Fitting a minibinder to an Actinomyces I36 protein

A tryptophan in a surface loop is the landmark of this site on the peptidase inhibitor family I36 protein from Actinomyces. Around it lie tyrosines, leucines and a few charged side chains, and against them rests a 64-residue minibinder with three helices. The structures here are computed, and every verdict on binding is a prediction from a modelled interface, not a measurement.

The target: MTRRSWGRVAVLAALPLTLMGMTGTAHAAQGDCGSGYTCMWEQNYDQEGGGISFQRYIPDLSLWDLTNGHGANDTISSVKNRGSYEGTCLFPDAYAGGYGIHLARGYSFSNLAVSTNLNDAISSAYVDGFASC

The starting binder: NKALDRQREKLQEIIDEFLETGDEEKARQLLEDKYGRQYGNMKPAAKKIYLEYLAKFEKAVAQQ

Backbone model:
């Protein structure tokens, strides 16, 4: 007998259209990060650009595009943690590979190039409890 | 393409774990957390692979 959750494709279809992570804005400053999300953008602070957000993890950014259609891997220049977990680990390699850096809940890297060595190098990101750094 | 090959490998791992343990709910959560939650912004080739493996998973579930 098939399980109800996958048999409800309509719920999954609605997620691509209505999930807050899907609605990350390409037209607004990095202040538009939904509560419960870690948000990442291709541009520094108050600059327009593509973004991507997640609640738990993004295991390989090379599989995704930003909201503006640009590739997500090795493009992220700013990050904001509005998540529900203590922190988010940002990694230089896919699937939590390499030495990551930690961004505490409520904090941001407004310009990764001035505060980290991971500007344009992030390939995966995981909130606390799903990976450690 | 290494990233797509690795995507296939990771998706197959989820299916293989389901076939070994019978834990359908865990497998659905892993599929959603790793890929499905962010499906809309996946690259076209990655979407195709995800849908192929989702269909493979549903077939495996139906045959339990």
């Amino acid at each position: 007998m098939t399980r109800r959750s996958w048999g409800r494709v309509a719920v999954l279809a609605a997620l691509p259209l209505t999930l807050m992570g899907m609605t990350g804005t390409a037209h607004a400053a990095q202040g538009d990060c939904g509560s419960g999300y870690t948000c990442m953008w291709e541009q520094n602070y108050d600059q327009e650009g593509g973004g991507i957000s997640f609640q738990r993890y993004i295991p390989d950014l090379s599989l995704w595009d930003l909201t503006n259609g640009h590739g997500a891997n090795d493009t992220i220049s700013s990050v904001k943690n509005r998540g529900s977990y203590e922190g988010t680990c940002l990694f230089p390699d896919a699937y939590a590979g390499g030495y990551g850096i930690h961004l505490a809940r409520g904090y941001s890297f407004s310009n990764l190039a001035v505060s980290t060595n991971l500007n344009d190098a992030i390939s995966s990101a995981y909130v606390d409890g799903f990976a450690s750094c | 393409n290494k990233a797509l090959d690795r995507q296939r490998e990771k998706l197959q791992e989820i299916i293989d774990e389901f076939l070994e343990t019978g834990d359908e709910e865990k497998a659905r959560q892993l599929l959603e957390d790793k890929y499905g939650r962010q499906y809309g912004n996946m690259k076209p080739a990655a979407k195709k692979i995800y849908l192929e493996y989702l269909a493979k998973f549903e077939k495996a579930v139906a045959q339990q």

At the outset, the binder's first helix sets R6 and K10 against target Y95, and Q7 against target L63. In its second helix, D33 forms a salt bridge with target R56, while Y35 and Q38 meet the tryptophan, target W64. So do M42 and K43 in the binder loop that follows. Each mutant is made from the best design so far, and all mutations are in the binder.

Does a mutant with Q to L at position 7, R to L at position 28 and D to E at position 33 outperform the starting binder?

Result: No, it is predicted to underperform. L7 still meets target L63, and L28 reaches target L12 as the binder shifts. E33 keeps the salt bridge to target R56 and adds a hydrogen bond to target Y57. These apparent gains do not explain the decline.

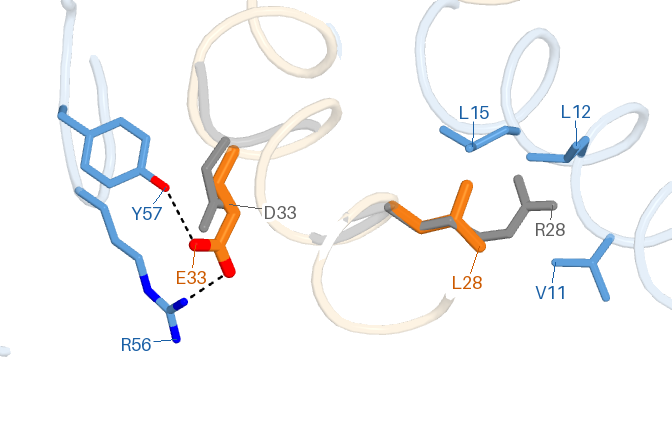
D to E at position 33 and R to L at position 28 near target L12, R56 and Y57, with old side chains gray, new ones orange and target residues blue. Only one of the repeated predictions is pictured each time, with dashes for its possible hydrogen bonds; the description keeps to bonds found in a majority of the models.

After E to Y at position 25, how does binding compare with the starting design?

Result: Predicted binding is comparable. Neither side chain at this second-helix position makes lasting contact with the target, so the starting design stays.

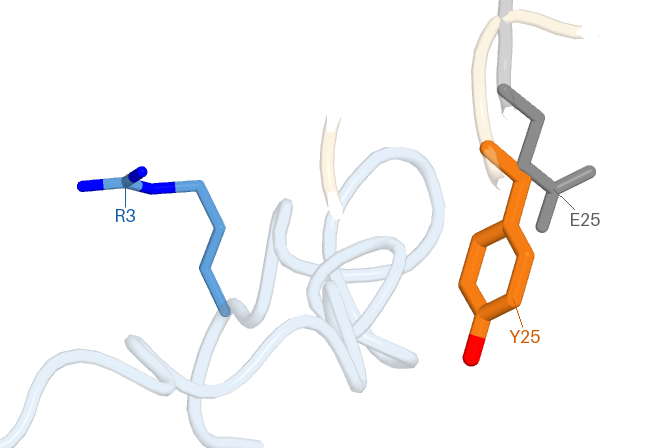
E to Y at position 25, with target R3.

How does K to F at position 10 alter recognition of the target?

Result: Recognition is predicted to improve. The lysine met only target Y95, whereas the phenylalanine also reaches target Y57 and P59, ring-bearing residues that plausibly suit an aromatic partner. The binder shifts, giving its L30 a backbone hydrogen bond to target Y57, although its Y35 lets go of target W64 and Y95. F10 is carried forward.

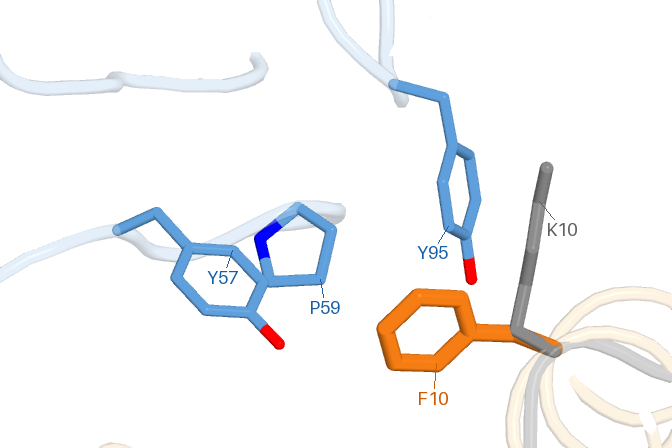
K to F at position 10, with target Y57, P59 and Y95.

Does combining L to K at position 4, D to E at position 16 and Q to N at position 38 beat the F10 design?

Result: No, predicted binding is far worse. Beforehand, L4 grazed target L63, D16 had no regular partner and Q38 lay against target Y37. The mutant cannot be placed reliably on the target, so its contacts are unknown and no single mutation can be blamed.

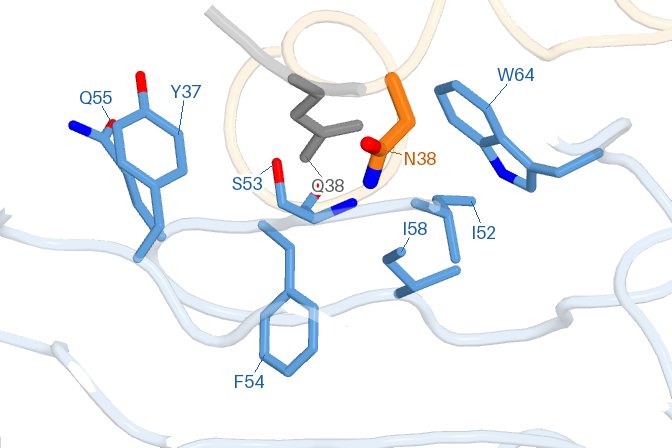
Q to N at position 38, overlaid on the earlier pose, with target Y37, S53, F54 and W64.

Following K to N at position 34, how does the binder compare with the best design so far?

Result: It is predicted to bind far worse. This second-helix residue trades contact with target W64 for packing and a hydrogen bond at target Y57. Meanwhile, binder F10 leaves target P59 and binder L30 loses its bond to target Y57. The new arrangement may cost more than the new bond returns.

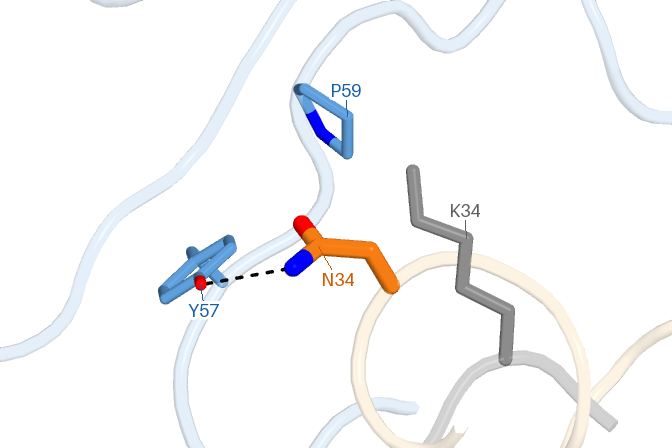
K to N at position 34, with target Y57 and P59.

What does N to L at position 41 do to recognition?

Result: Modelled recognition improves. At the end of the second helix, the asparagine offered only a backbone hydrogen bond to target D65. Leucine keeps that bond and settles against target I52, L66 and T67, probably helping by burying a largely nonpolar patch. In the adjusted pose, the backbone of binder Q38 also bonds to target W64. L41 joins F10 in the best design so far.

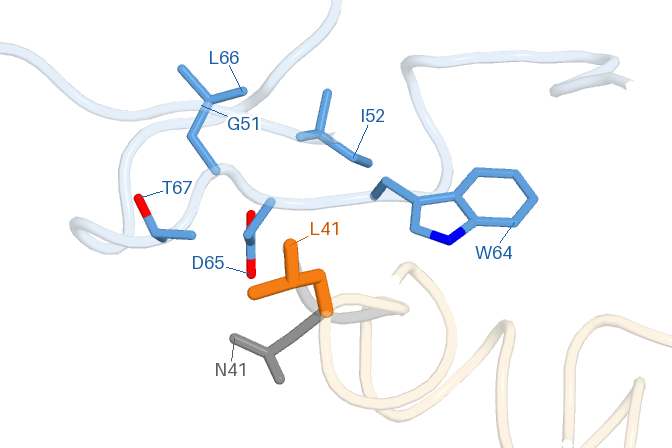
N to L at position 41, with target I52, D65, L66 and T67.

With L41 in place, does K to N at position 34 outperform the best design so far?

Result: No, it is predicted to fall far short. K34 has no stable partner in this design, while N34 touches target P59 and hydrogen bonds to target Y57. Binder F10 loses both of those residues, and binder L30 again loses its backbone bond, suggesting that the asparagine competes for the same patch.

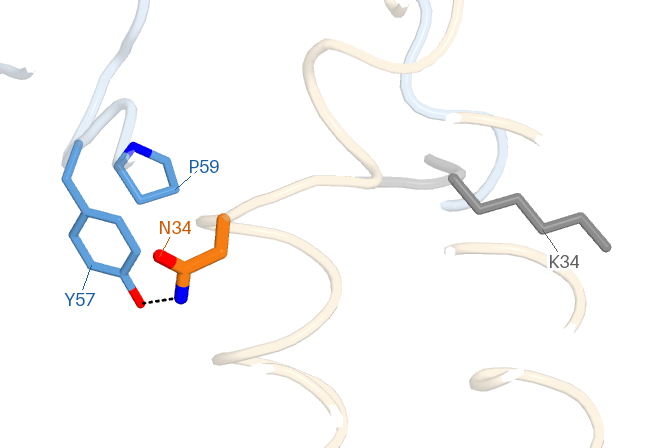
K to N at position 34 in the L41 design, with target Y57 and P59.

How does binding compare after E to H at position 32?

Result: The mutant is expected to bind worse. E32, in the second helix, formed a salt bridge with target R56, but the mostly neutral histidine finds no lasting partner. The lost charge pair is a likely cause, though binder F10 also slips off target Y57 and P59.

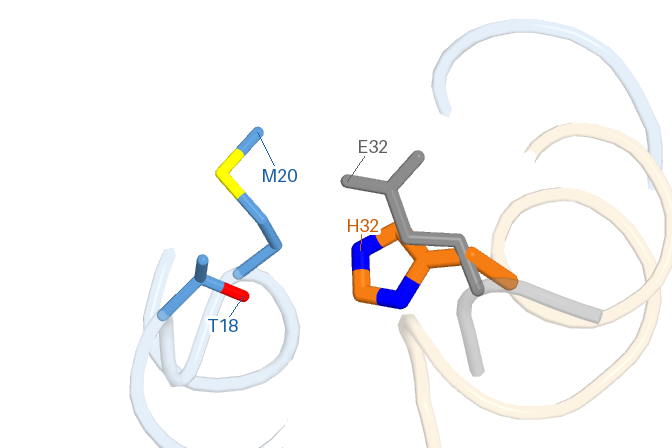
E to H at position 32, with target T18 and M20.

How does Q to E at position 29 affect recognition?

Result: Predicted recognition is essentially unchanged. The glutamine only brushed target R56, while the glutamate rests against target R56 and F130. No salt bridge appears despite the opposite charges, and Q29 stays.

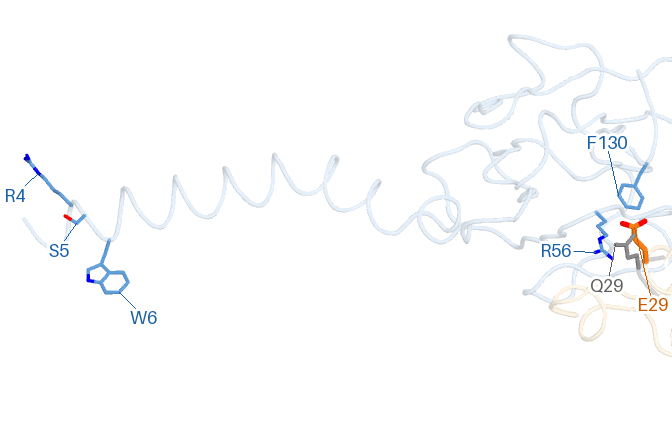
Q to E at position 29, with target R56 and F130.

Does a mutant with Q to M at position 7, Q to E at position 29 and K to N at position 34 surpass the best design so far?

Result: No, its computed binding is worse. M7 keeps the contact with target L63, and E29 now does form a salt bridge with target R56. As in both earlier N34 mutants, however, the asparagine bonds to target Y57 while binder F10 and L30 lose contacts.

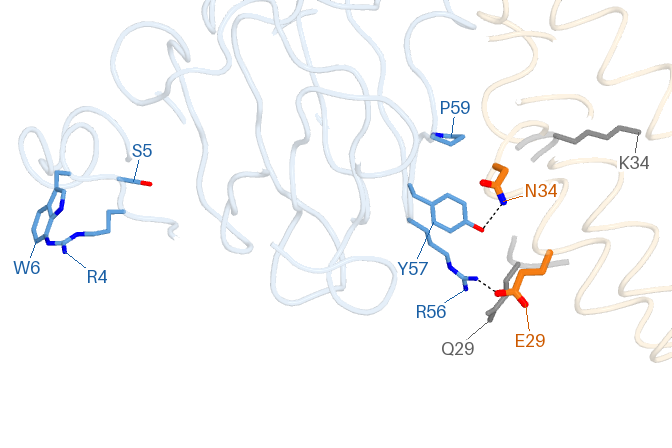
Q to E at position 29 and K to N at position 34, with target R56, Y57 and P59.

Following I to F at position 14, E to Y at position 24 and M to E at position 42, how does the binder compare?

Result: It is predicted to bind far worse, with no trustworthy placement on the target. Previously, I14 skimmed target Y57, E24 had no lasting contact and M42 lay against target W64. Putting a charge against the tryptophan is a reasonable suspect, but that mutation is not tested alone.

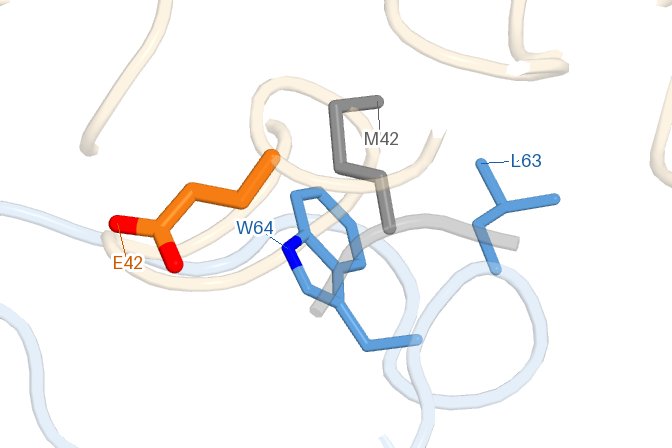
M to E at position 42, overlaid on the earlier pose, with target L63 and W64.

How does Q to M at position 7, on its own, alter recognition?

Result: Predicted recognition worsens sharply. Both side chains touch target L63, so the local contact does not explain it. The binder moves, however, taking its F10 away from target Y57 and P59 and breaking the backbone bond made by its L30.

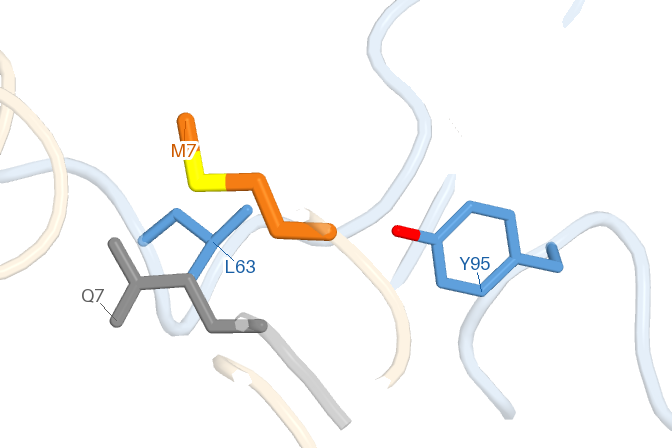
Q to M at position 7, with target L63 and Y95.

Does R to K at position 28 outperform the best design so far?

Result: No, it underperforms in the prediction. The charge is preserved, and neither second-helix side chain holds on to the target. The pose changes, but the contacts offer no explanation.

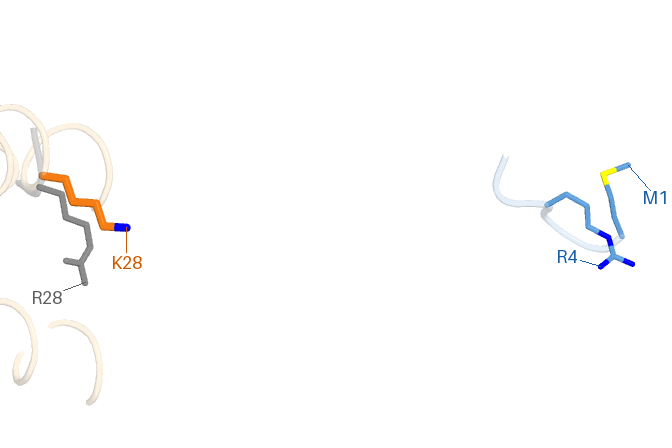
R to K at position 28, with target M1 and R4.

After Q to M at position 7, F to K at position 10 and K to A at position 34, how does binding compare?

Result: The mutant is predicted to bind better. M7 stays against target L63, the restored K10 touches only target Y95, and A34 meets target Y57. Binder Y35 regains both its packing against target W64 and its hydrogen bond to target Y95, while binder L30 loses its backbone bond.

All three mutations are carried forward, and none can take sole credit. M7 alone was strongly unfavorable, and F10 was earlier a gain, so their value seems to depend on their neighbors. Perhaps the small A34 and the re-engaged Y35 make the phenylalanine unnecessary.

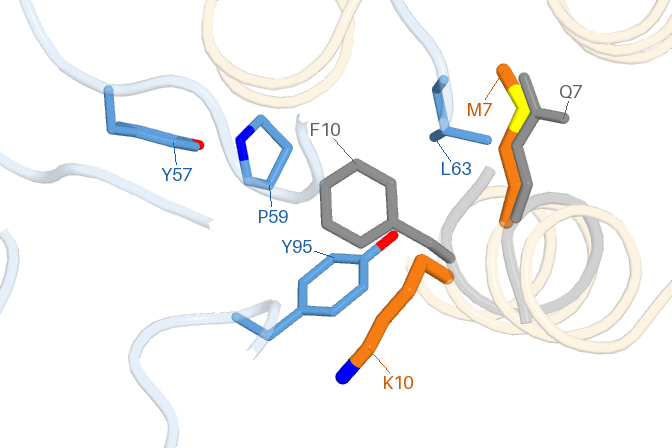
F to K at position 10 and Q to M at position 7, with target Y57, P59, L63 and Y95.

How do Y to M at position 35, Q to Y at position 38 and G to I at position 40 change recognition?

Result: Modelled recognition is far worse. Y35 lay against target P59 and W64 and bonded to target Y95, whereas methionine, with no ring or hydroxyl, only grazes the tryptophan. Y38 keeps the backbone bond to target W64 but exchanges packing at target F54 and W64 for contact with target S53. I40 finds no partner. Lost packing around the tryptophan is a plausible cause, though the three effects cannot be separated.

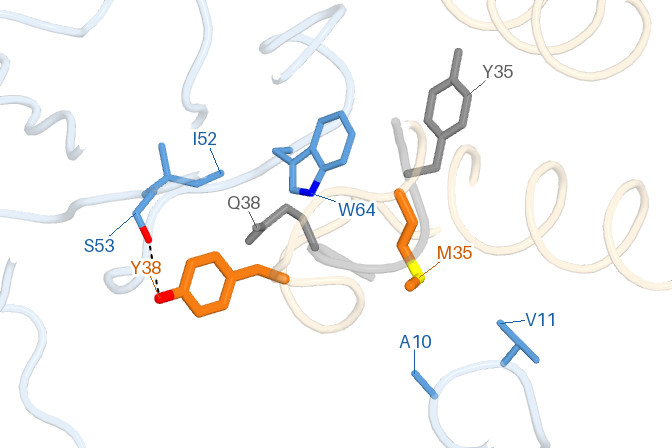
Q to Y at position 38 and Y to M at position 35, with target I52, S53 and W64.

Does K to R at position 10 beat the best design so far?

Result: No, they are predicted to perform alike. Both long, positive side chains lie against target Y95. Binder L41 loses touch with target L66 at no evident cost, and K10 stays.

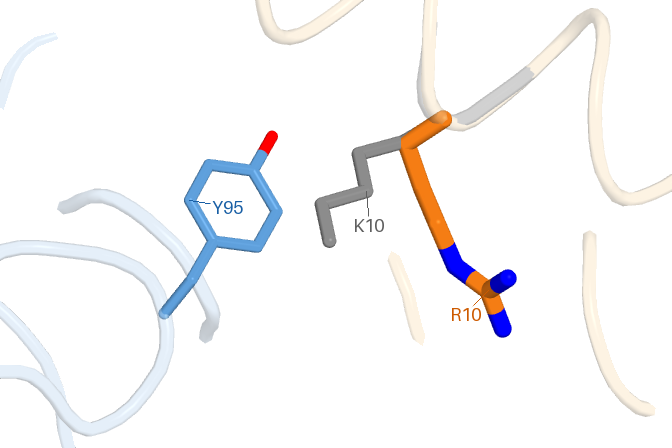
K to R at position 10, with target Y95.

Following Q to K at position 29, L to M at position 41 and L to Y at position 51, how does the binder compare?

Result: It is expected to bind comparably. M41 reproduces the leucine's contacts with target I52, D65, L66 and T67, consistent with a patch that accepts either nonpolar side chain. K29 brings a like charge near target R56, and position 51 remains off the interface. None of the three is kept.

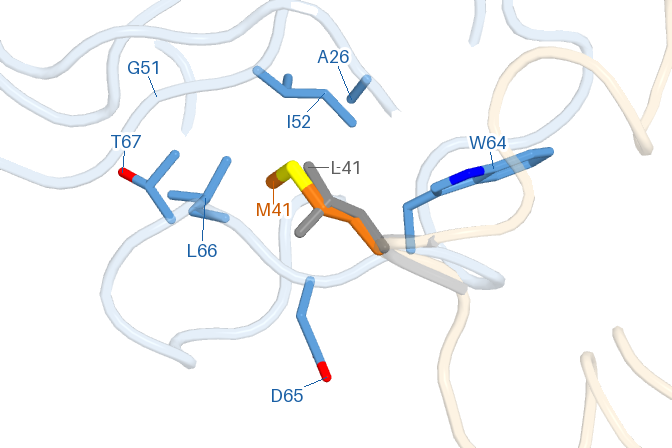
L to M at position 41, with target I52, D65, L66 and T67.

What does Y to G at position 39 do to recognition?

Result: Predicted recognition worsens greatly. The tyrosine had no persistent target contact, and glycine actually gains a backbone hydrogen bond to target S53. Yet as the binder shifts, its Y35 loses target W64 and Y95, and its Q38 loses the bond to target W64. Flexible glycine may loosen the second helix, which presents both residues.

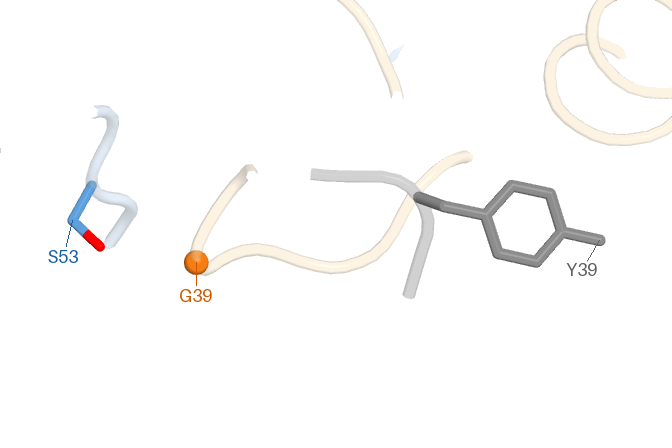
Y to G at position 39, with target S53.

Does L to Y at position 51 alone outperform the best design so far?

Result: No, computed binding is about the same. Neither side chain at this third-helix position engages the target. A shift lets binder Q38 bond to the backbone of target Y57 without clear benefit, and L51 stays.

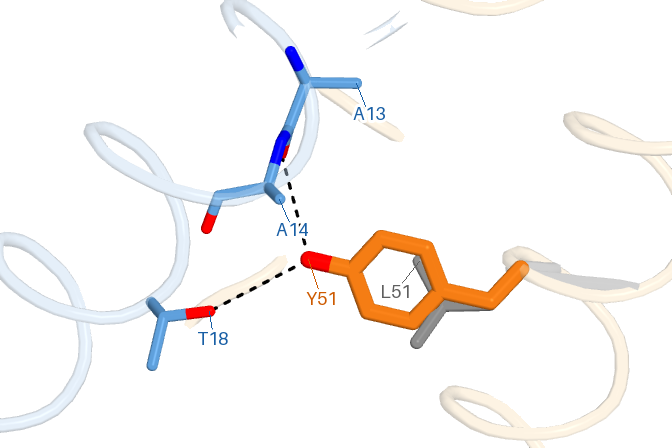
L to Y at position 51, with target A13, A14 and T18.

The best design overall carries Q to M at position 7, K to A at position 34 and N to L at position 41. Its interface is modelled with confidence, and it is predicted to bind far better than the starting binder.

Its sequence: NKALDRMREKLQEIIDEFLETGDEEKARQLLEDAYGRQYGLMKPAAKKIYLEYLAKFEKAVAQQ

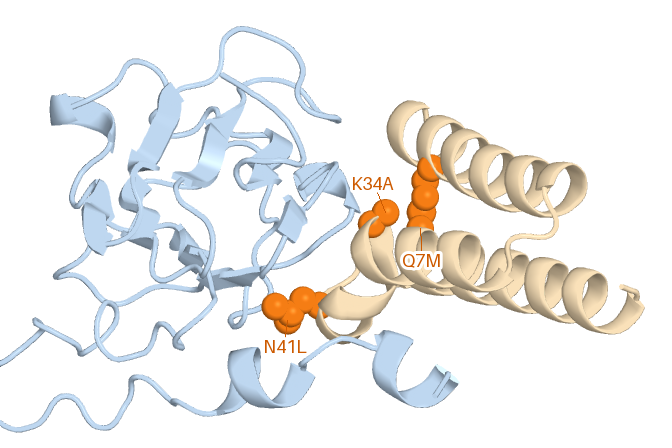
The final complex, with the target pale blue, the binder pale orange and the side chains that differ from the start as orange spheres.

The predictions favor a binder that surrounds target W64. That means a tyrosine at position 35, whose ring meets the tryptophan and whose hydroxyl can reach target Y95, supported by glutamine at 38 and methionine at 42. Position 41 is best nonpolar, leucine or apparently methionine, covering target I52, L66 and T67. Binder K43 complements target D65, while acidic residues at positions 32 and 33 suit target R56.

Near target Y57, L63 and Y95, the favored choices come as sets: binder F10 with Q7 and K34, or, better, a lysine or arginine at 10 with M7 and A34. The predictions argue against asparagine at 34, histidine at 32, glycine at 39 and methionine at 7 added alone to the F10 design. They also discourage trading established packing for a new hydrogen bond, since several mutants gain such a bond and are still predicted to bind worse.